# Nanobody variants against a Sphingobium DUF3168 protein

The target is a DUF3168 domain-containing protein from Sphingobium. Its site combines alanine-rich helical surfaces with neighbouring loops, and includes both acidic and basic side chains.

Target sequence: MDMQQALRHRIRSSHAVAAIAGTKVDWGNRTGLPAVSLIIVSGDLAQHMKGTQALQFARVQADCWAATYAEAKALADAVIAACLPRALVEGVLFRTASATLPRDLGEQTSTVYIHRKQTDLTIRYSLP

Starting nanobody (VHH): EVQLVESGGRLVRTGGSLRLSCAASGSTSKIDRMGWFRQAPGKEREVVALINTDGGSTWHADFVKGRFTISRDNAKNTVYLQMNSLKPEDTAVYYCAALGNYSYNRYWGQGTQVTVSS

Folding the sequences together gives this model.
Amino acid sequence: MDMQQALRHRIRSSHAVAAIAGTKVDWGNRTGLPAVSLIIVSGDLAQHMKGTQALQFARVQADCWAATYAEAKALADAVIAACLPRALVEGVLFRTASATLPRDLGEQTSTVYIHRKQTDLTIRYSLP
Amino acid sequence: EVQLVESGGRLVRTGGSLRLSCAASGSTSKIDRMGWFRQAPGKEREVVALINTDGGSTWHADFVKGRFTISRDNAKNTVYLQMNSLKPEDTAVYYCAALGNYSYNRYWGQGTQVTVSS
Repeated sequence: MDMQQALRHRIRSSHAVAAIAGTKVDWGNRTGLPAVSLIIVSGDLAQHMKGTQALQFARVQADCWAATYAEAKALADAVIAACLPRALVEGVLFRTASATLPRDLGEQTSTVYIHRKQTDLTIRYSLP
Repeated sequence: EVQLVESGGRLVRTGGSLRLSCAASGSTSKIDRMGWFRQAPGKEREVVALINTDGGSTWHADFVKGRFTISRDNAKNTVYLQMNSLKPEDTAVYYCAALGNYSYNRYWGQGTQVTVSS
């Protein structure tokens, strides 16, 4: 199964993430506010060619966007909590992950200031 | 064009309980999260609890966990905040909020005062 698909599902299935961001957990584009956007920063290439038990990893940037600082912080904490434990999700075995302390970033649109908490997740996984 | 009307705020004693209600009307089909915020005098408005209107998933701020519970009546477009074990620190104006799926806008009620006496 696709690790990106499984990770998105894992994060969206968190009760805290769903309460804060609804369904807005997506690769690449931010799809609303509050929302989580995910970007692969680095990772193993061609690991699938060595079979399904090979351990792989990816570094994933998670940006947690919200109209208030408190909501962005809560969302970042929830995303981290959803990703850290070992879990089997949609055919992907996730090992214990690690995360960086969320960084405070922001962006001014034409009409509003948007708070952004950014964390880098180190995702280790295999395809059983 | 969503209107939110809060009710239920009043004076209660420390350790008491209170239930706040927020009725949503108007163009509510675009709302996928609702919640409660509070603002004490001289402080910034802070998020207390949120609920997803689709699946009912909830989130509560750490300072109210175990004491406050958000819930929703889908049939009435009404959100509740059950507040137990109230403390003087919970004294604030409580605001209902509704958040849209693809909107930066959020809708606010006028607020309801909760006062917790010693």

Nothing here is measured experimentally: all structures are predicted, and each outcome is judged from the computed interface. Numbering runs sequentially along each chain, without an antibody scheme. Each trial mutates the current lead, the best nanobody so far.

## Trial 1: W59M

W59, in the binder's CDR2, lies against target A16, I20 and A74. With methionine, the modelled interface deteriorates. The variant cannot be placed reliably, suggesting that a thin, flexible chain is a poor substitute for the broad indole on this nonpolar patch.

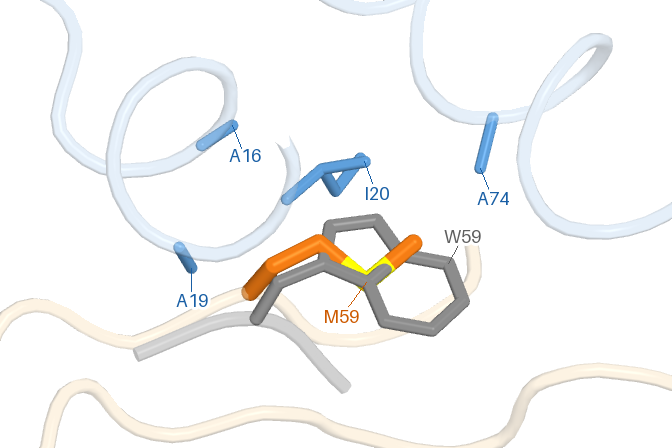
W59M with target A16, A19, I20 and A74, showing the old side chain in gray, the new in orange and target residues in blue. Dashes in these pictures mark polar contacts in a single prediction; the text goes by what most predictions agree on, which may be fewer bonds.

## Trial 2: N52I

N52 of CDR2 touches target A18 and hydrogen-bonds to its backbone. Isoleucine leaves predicted affinity essentially unchanged and is not carried forward. The nanobody adopts a different pose, with I52 against target L88 and L93, so the tie does not show that the original site tolerates isoleucine.

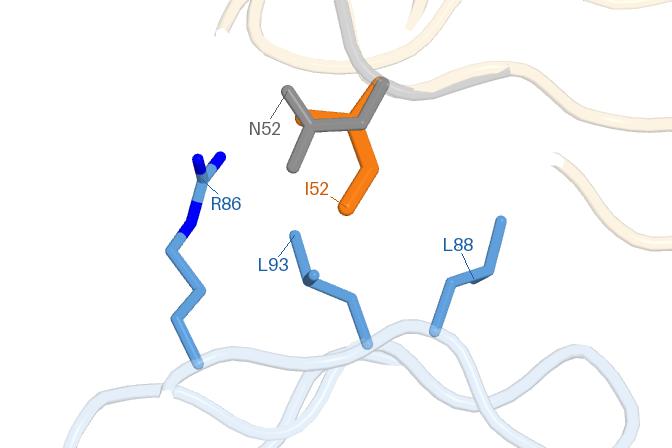
N52I near target R86, L88 and L93, with the old binder superposed on the new pose.

## Trial 3: S57R

S57, also in CDR2, rests against target H15. Predicted affinity falls with arginine. No dependable pose emerges, perhaps because the long, charged chain fits poorly where serine sits.

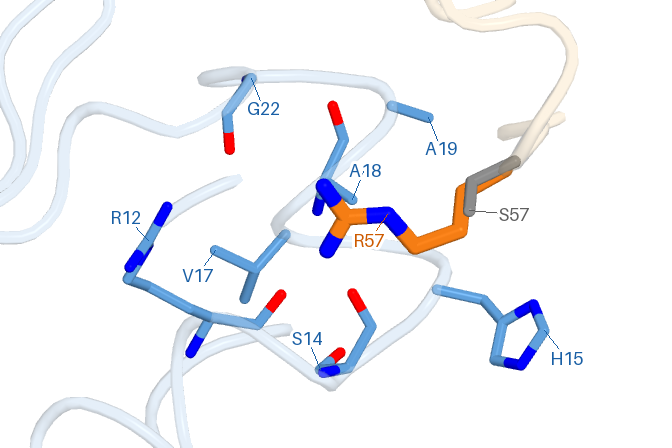
S57R overlaid on the earlier pose, near target H15, A18 and A19.

## Trial 4: S103V

In CDR3, S103 only grazes target L33. Valine makes the modelled interface deteriorate and leaves the binding mode uncertain. So marginal a contact does not explain the loss.

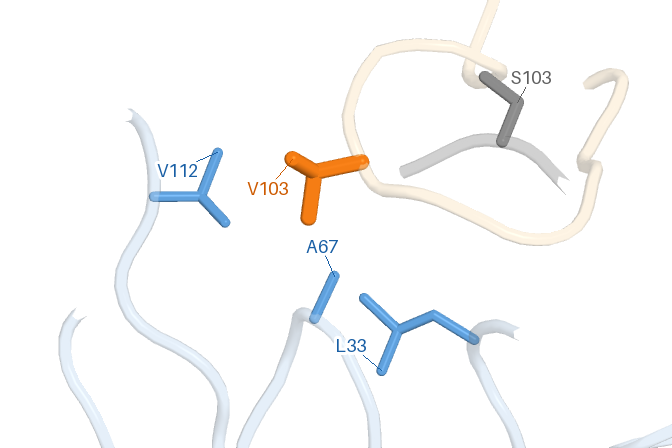
S103V overlaid on the earlier pose, near target L33, A67 and V112.

## Trial 5: R106F

R106 of CDR3 forms a salt bridge with target E71. When phenylalanine replaces it, predicted affinity falls. The variant has no reliable placement, plausibly because a neutral ring cannot pair with the carboxylate.

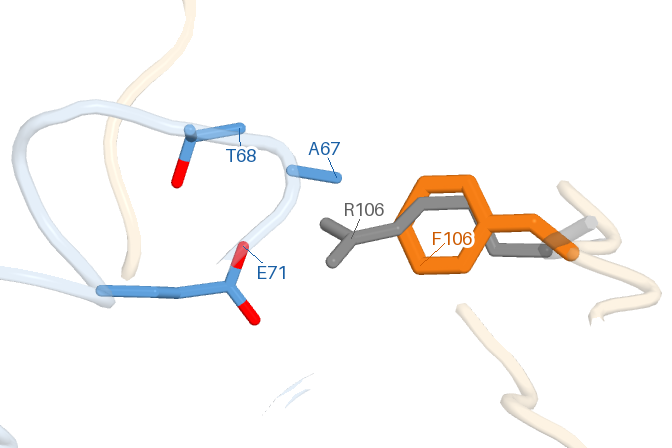
R106F overlaid on the earlier pose, near target A67, T68 and E71.

## Trial 6: R33M/R106Q

R33 in CDR1 contacts target A19 and A21 and hydrogen-bonds to the I20 backbone, while lying near the like-charged K24. Binder R106 pairs with target E71. The modelled interface deteriorates in the double mutant, whose pose is unresolved. Losing the hydrogen bond and salt bridge may outweigh any relief of repulsion, but the two mutations' effects cannot be separated.

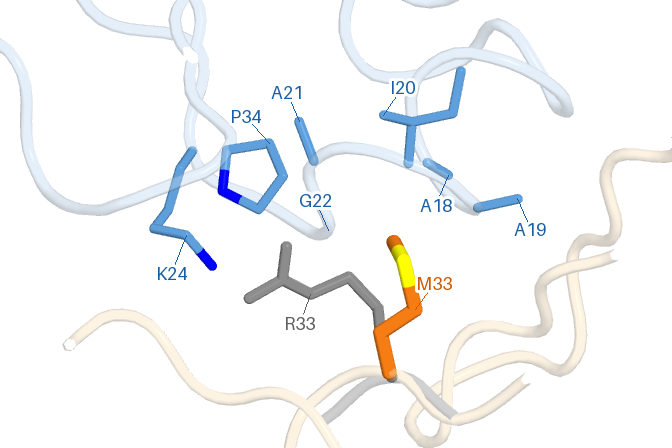
R33M overlaid on the earlier pose, near target A19, I20, A21 and K24.

## Trial 7: R106Y

Tyrosine now replaces the CDR3 arginine that pairs with target E71. Predicted affinity falls, and no trustworthy pose results. A hydroxyl can donate a hydrogen bond, but apparently does not make up for the positive charge.

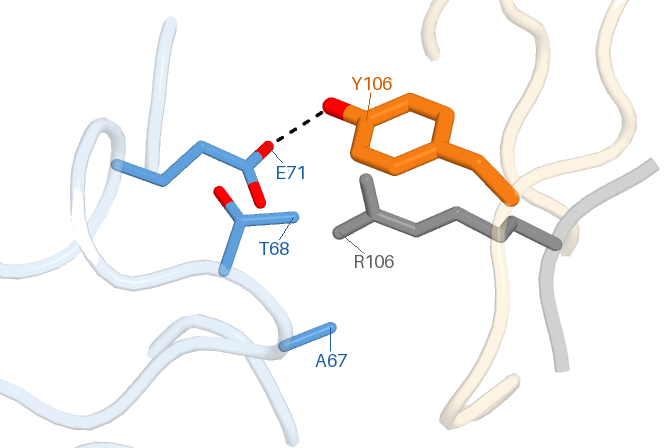
R106Y with target A67, T68 and E71.

## Trial 8: D32N/Y104H

D32 in CDR1 makes a salt bridge with target K24, while Y104 in CDR3 lies against target R30 and L33 and hydrogen-bonds to R30. Together, the mutations cause the modelled interface to deteriorate. New contacts cannot be assigned; neutralizing D32 is a plausible cause, though the histidine may also contribute.

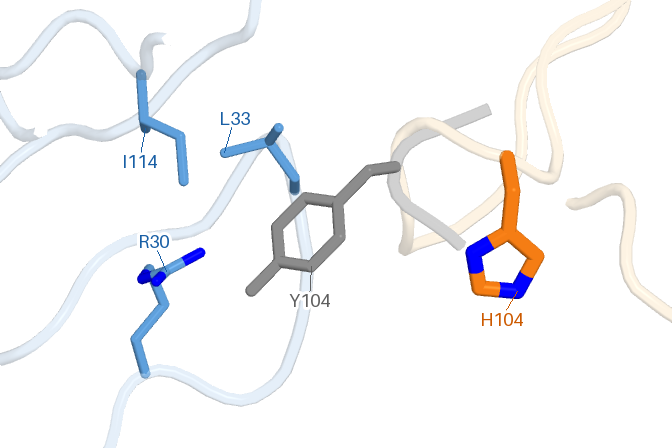
Y104H overlaid on the earlier pose, near target R30, L33 and I114.

## Trial 9: S57A

Alanine removes the hydroxyl from S57, the CDR2 residue beside target H15. Predicted affinity falls, with no clear pose. Since both a larger and a smaller residue fare worse, serine's combination of compactness and polarity probably matters.

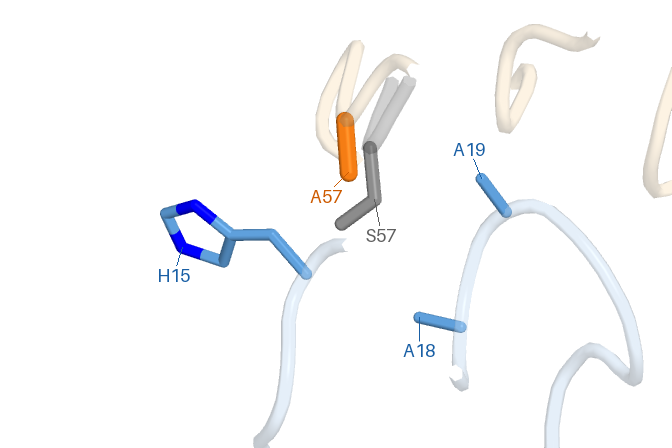
S57A with target H15, A18 and A19.

## Trial 10: N101R

N101 in CDR3 hydrogen-bonds to target K24 through both backbone and side chain. With arginine, predicted affinity rises sharply, and this variant replaces the starting design as the current lead. R101 keeps only the backbone bond, while binder Y104 gains contact with target G32. The loop may settle more favorably, but these contacts hardly explain so large a gain.

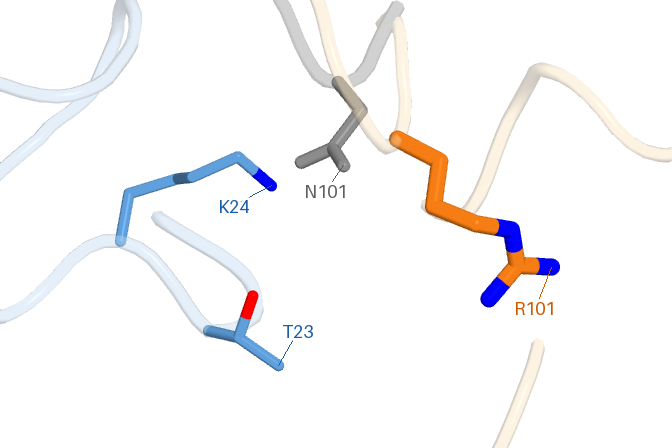
N101R with target T23 and K24.

## Trial 11: L50V

L50 of CDR2 makes a hydrophobic contact with target I20. On shortening it to valine, the modelled interface deteriorates severely. No reliable pose remains, possibly because valine cannot reach far enough to cover the isoleucine.

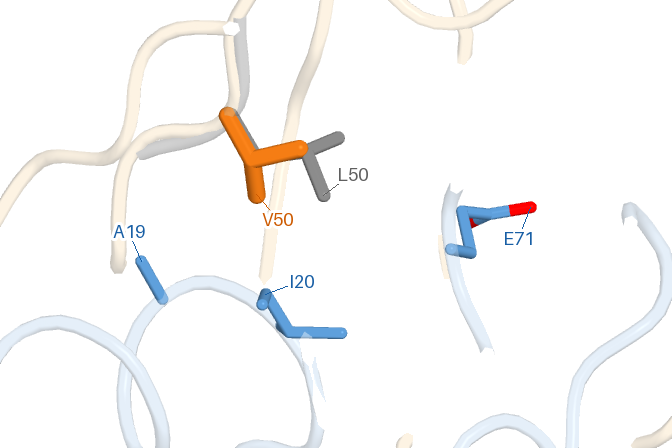
L50V overlaid on the earlier pose, near target A19, I20 and E71.

## Trial 12: G55T/T58Q

In CDR2, G55 has no consistent target contact, and T58 merely brushes target H15, A16 and A19. The modelled interface improves, and both mutations join N101R in the current lead. T55 still lacks a steady partner and Q58 brushes the same residues, so the contacts offer no explanation, and neither mutation can be credited alone.

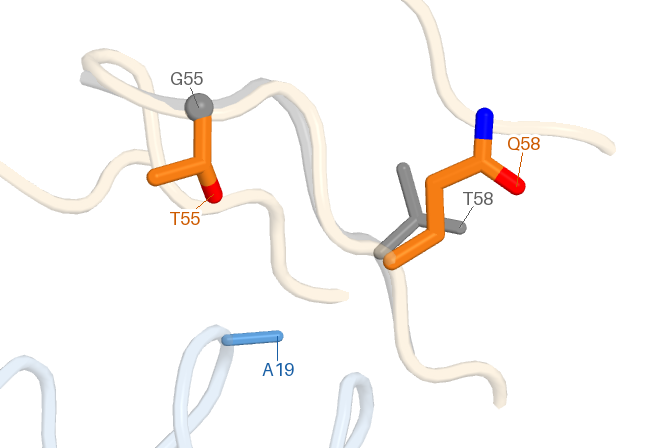
G55T/T58Q with target A19.

## Trial 13: S57L/R106V

In the current lead, S57 of CDR2 touches and hydrogen-bonds to target H15, and R106 of CDR3 still pairs with target E71. Predicted affinity falls steeply when both become aliphatic. The pose is undetermined. Losing both polar interactions is the likely cause, consistent with the single mutations at these positions, although each one's share is unknown.

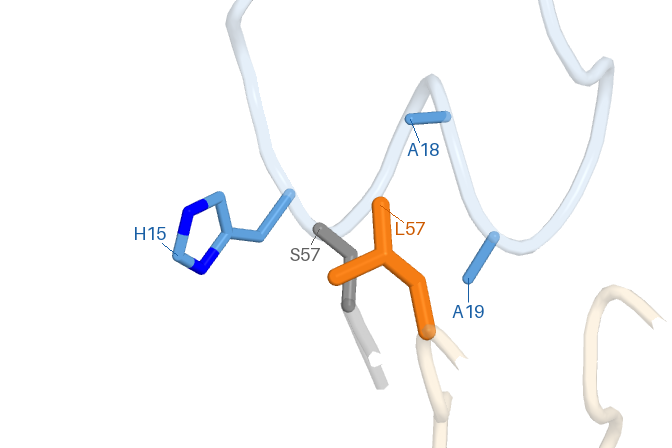
S57L with target H15, A18 and A19.

## Trial 14: Y104D

Y104 of CDR3 now lies against target G32 and L33. Aspartate improves the modelled interface and is kept in the current lead. D104 forms a salt bridge with target R30 and hydrogen-bonds to the backbone of L33, which it still touches. Elsewhere, binder D32 regains its salt bridge with target K24, binder R33 gains a hydrogen bond to the target's P34 backbone, and binder L50 loses contact with target A19. A short acid probably complements this arginine-bearing loop better than a bulky ring does.

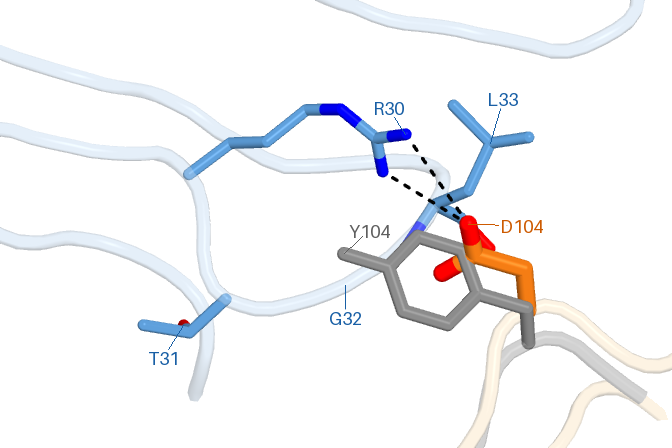
Y104D with target R30, T31, G32 and L33.

## Trial 15: D32L

Leucine replaces D32, the CDR1 partner of target K24. There is a large fall in predicted affinity, and the variant cannot be positioned with confidence. Leucine is branched like aspartate but nonpolar, which points to the lost charge pair as the cause.

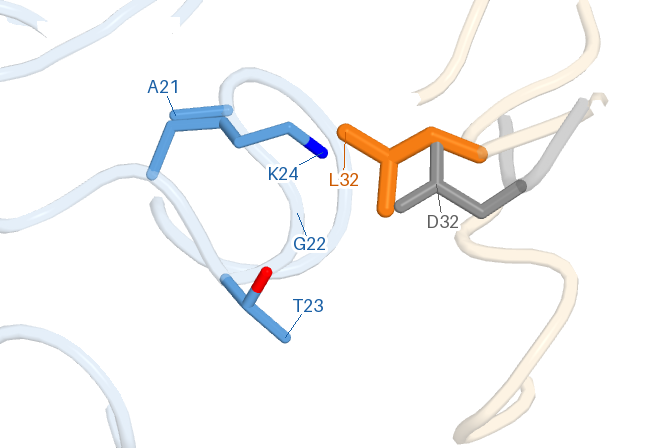
D32L overlaid on the earlier pose, near target A21, G22, T23 and K24.

## G55T/T58Q/N101R/Y104D and what the target wants

The best design overall is the lead from trial 14, with a confidently modelled interface and predicted affinity far above that of the start.

Final sequence: EVQLVESGGRLVRTGGSLRLSCAASGSTSKIDRMGWFRQAPGKEREVVALINTDTGSQWHADFVKGRFTISRDNAKNTVYLQMNSLKPEDTAVYYCAALGRYSDNRYWGQGTQVTVSS

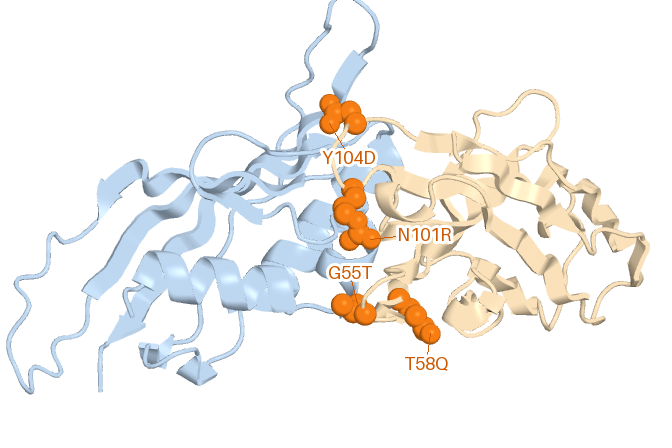
The final complex, with the target pale blue, the binder pale orange and the G55T/T58Q/N101R/Y104D side chains as orange spheres.

The predictions favor large hydrophobic side chains over the target's helices, with binder W59 and L50 both covering target I20. Around them, they favor complementary charges: acids at binder positions 32 and 104 for target K24 and R30, and arginine at 106 for target E71. A small, polar serine is preferred at 57, beside target H15. Binder R33, N52 and R101 add hydrogen bonds involving backbone atoms, though the contacts do not reveal why arginine is preferred at 101, or why the T55/Q58 pair helps.

The predictions disfavor shrinking the hydrophobic residues at 50 and 59, removing the charge at 32 or 106, replacing S57 with a bulky or nonpolar residue, and placing valine at 103.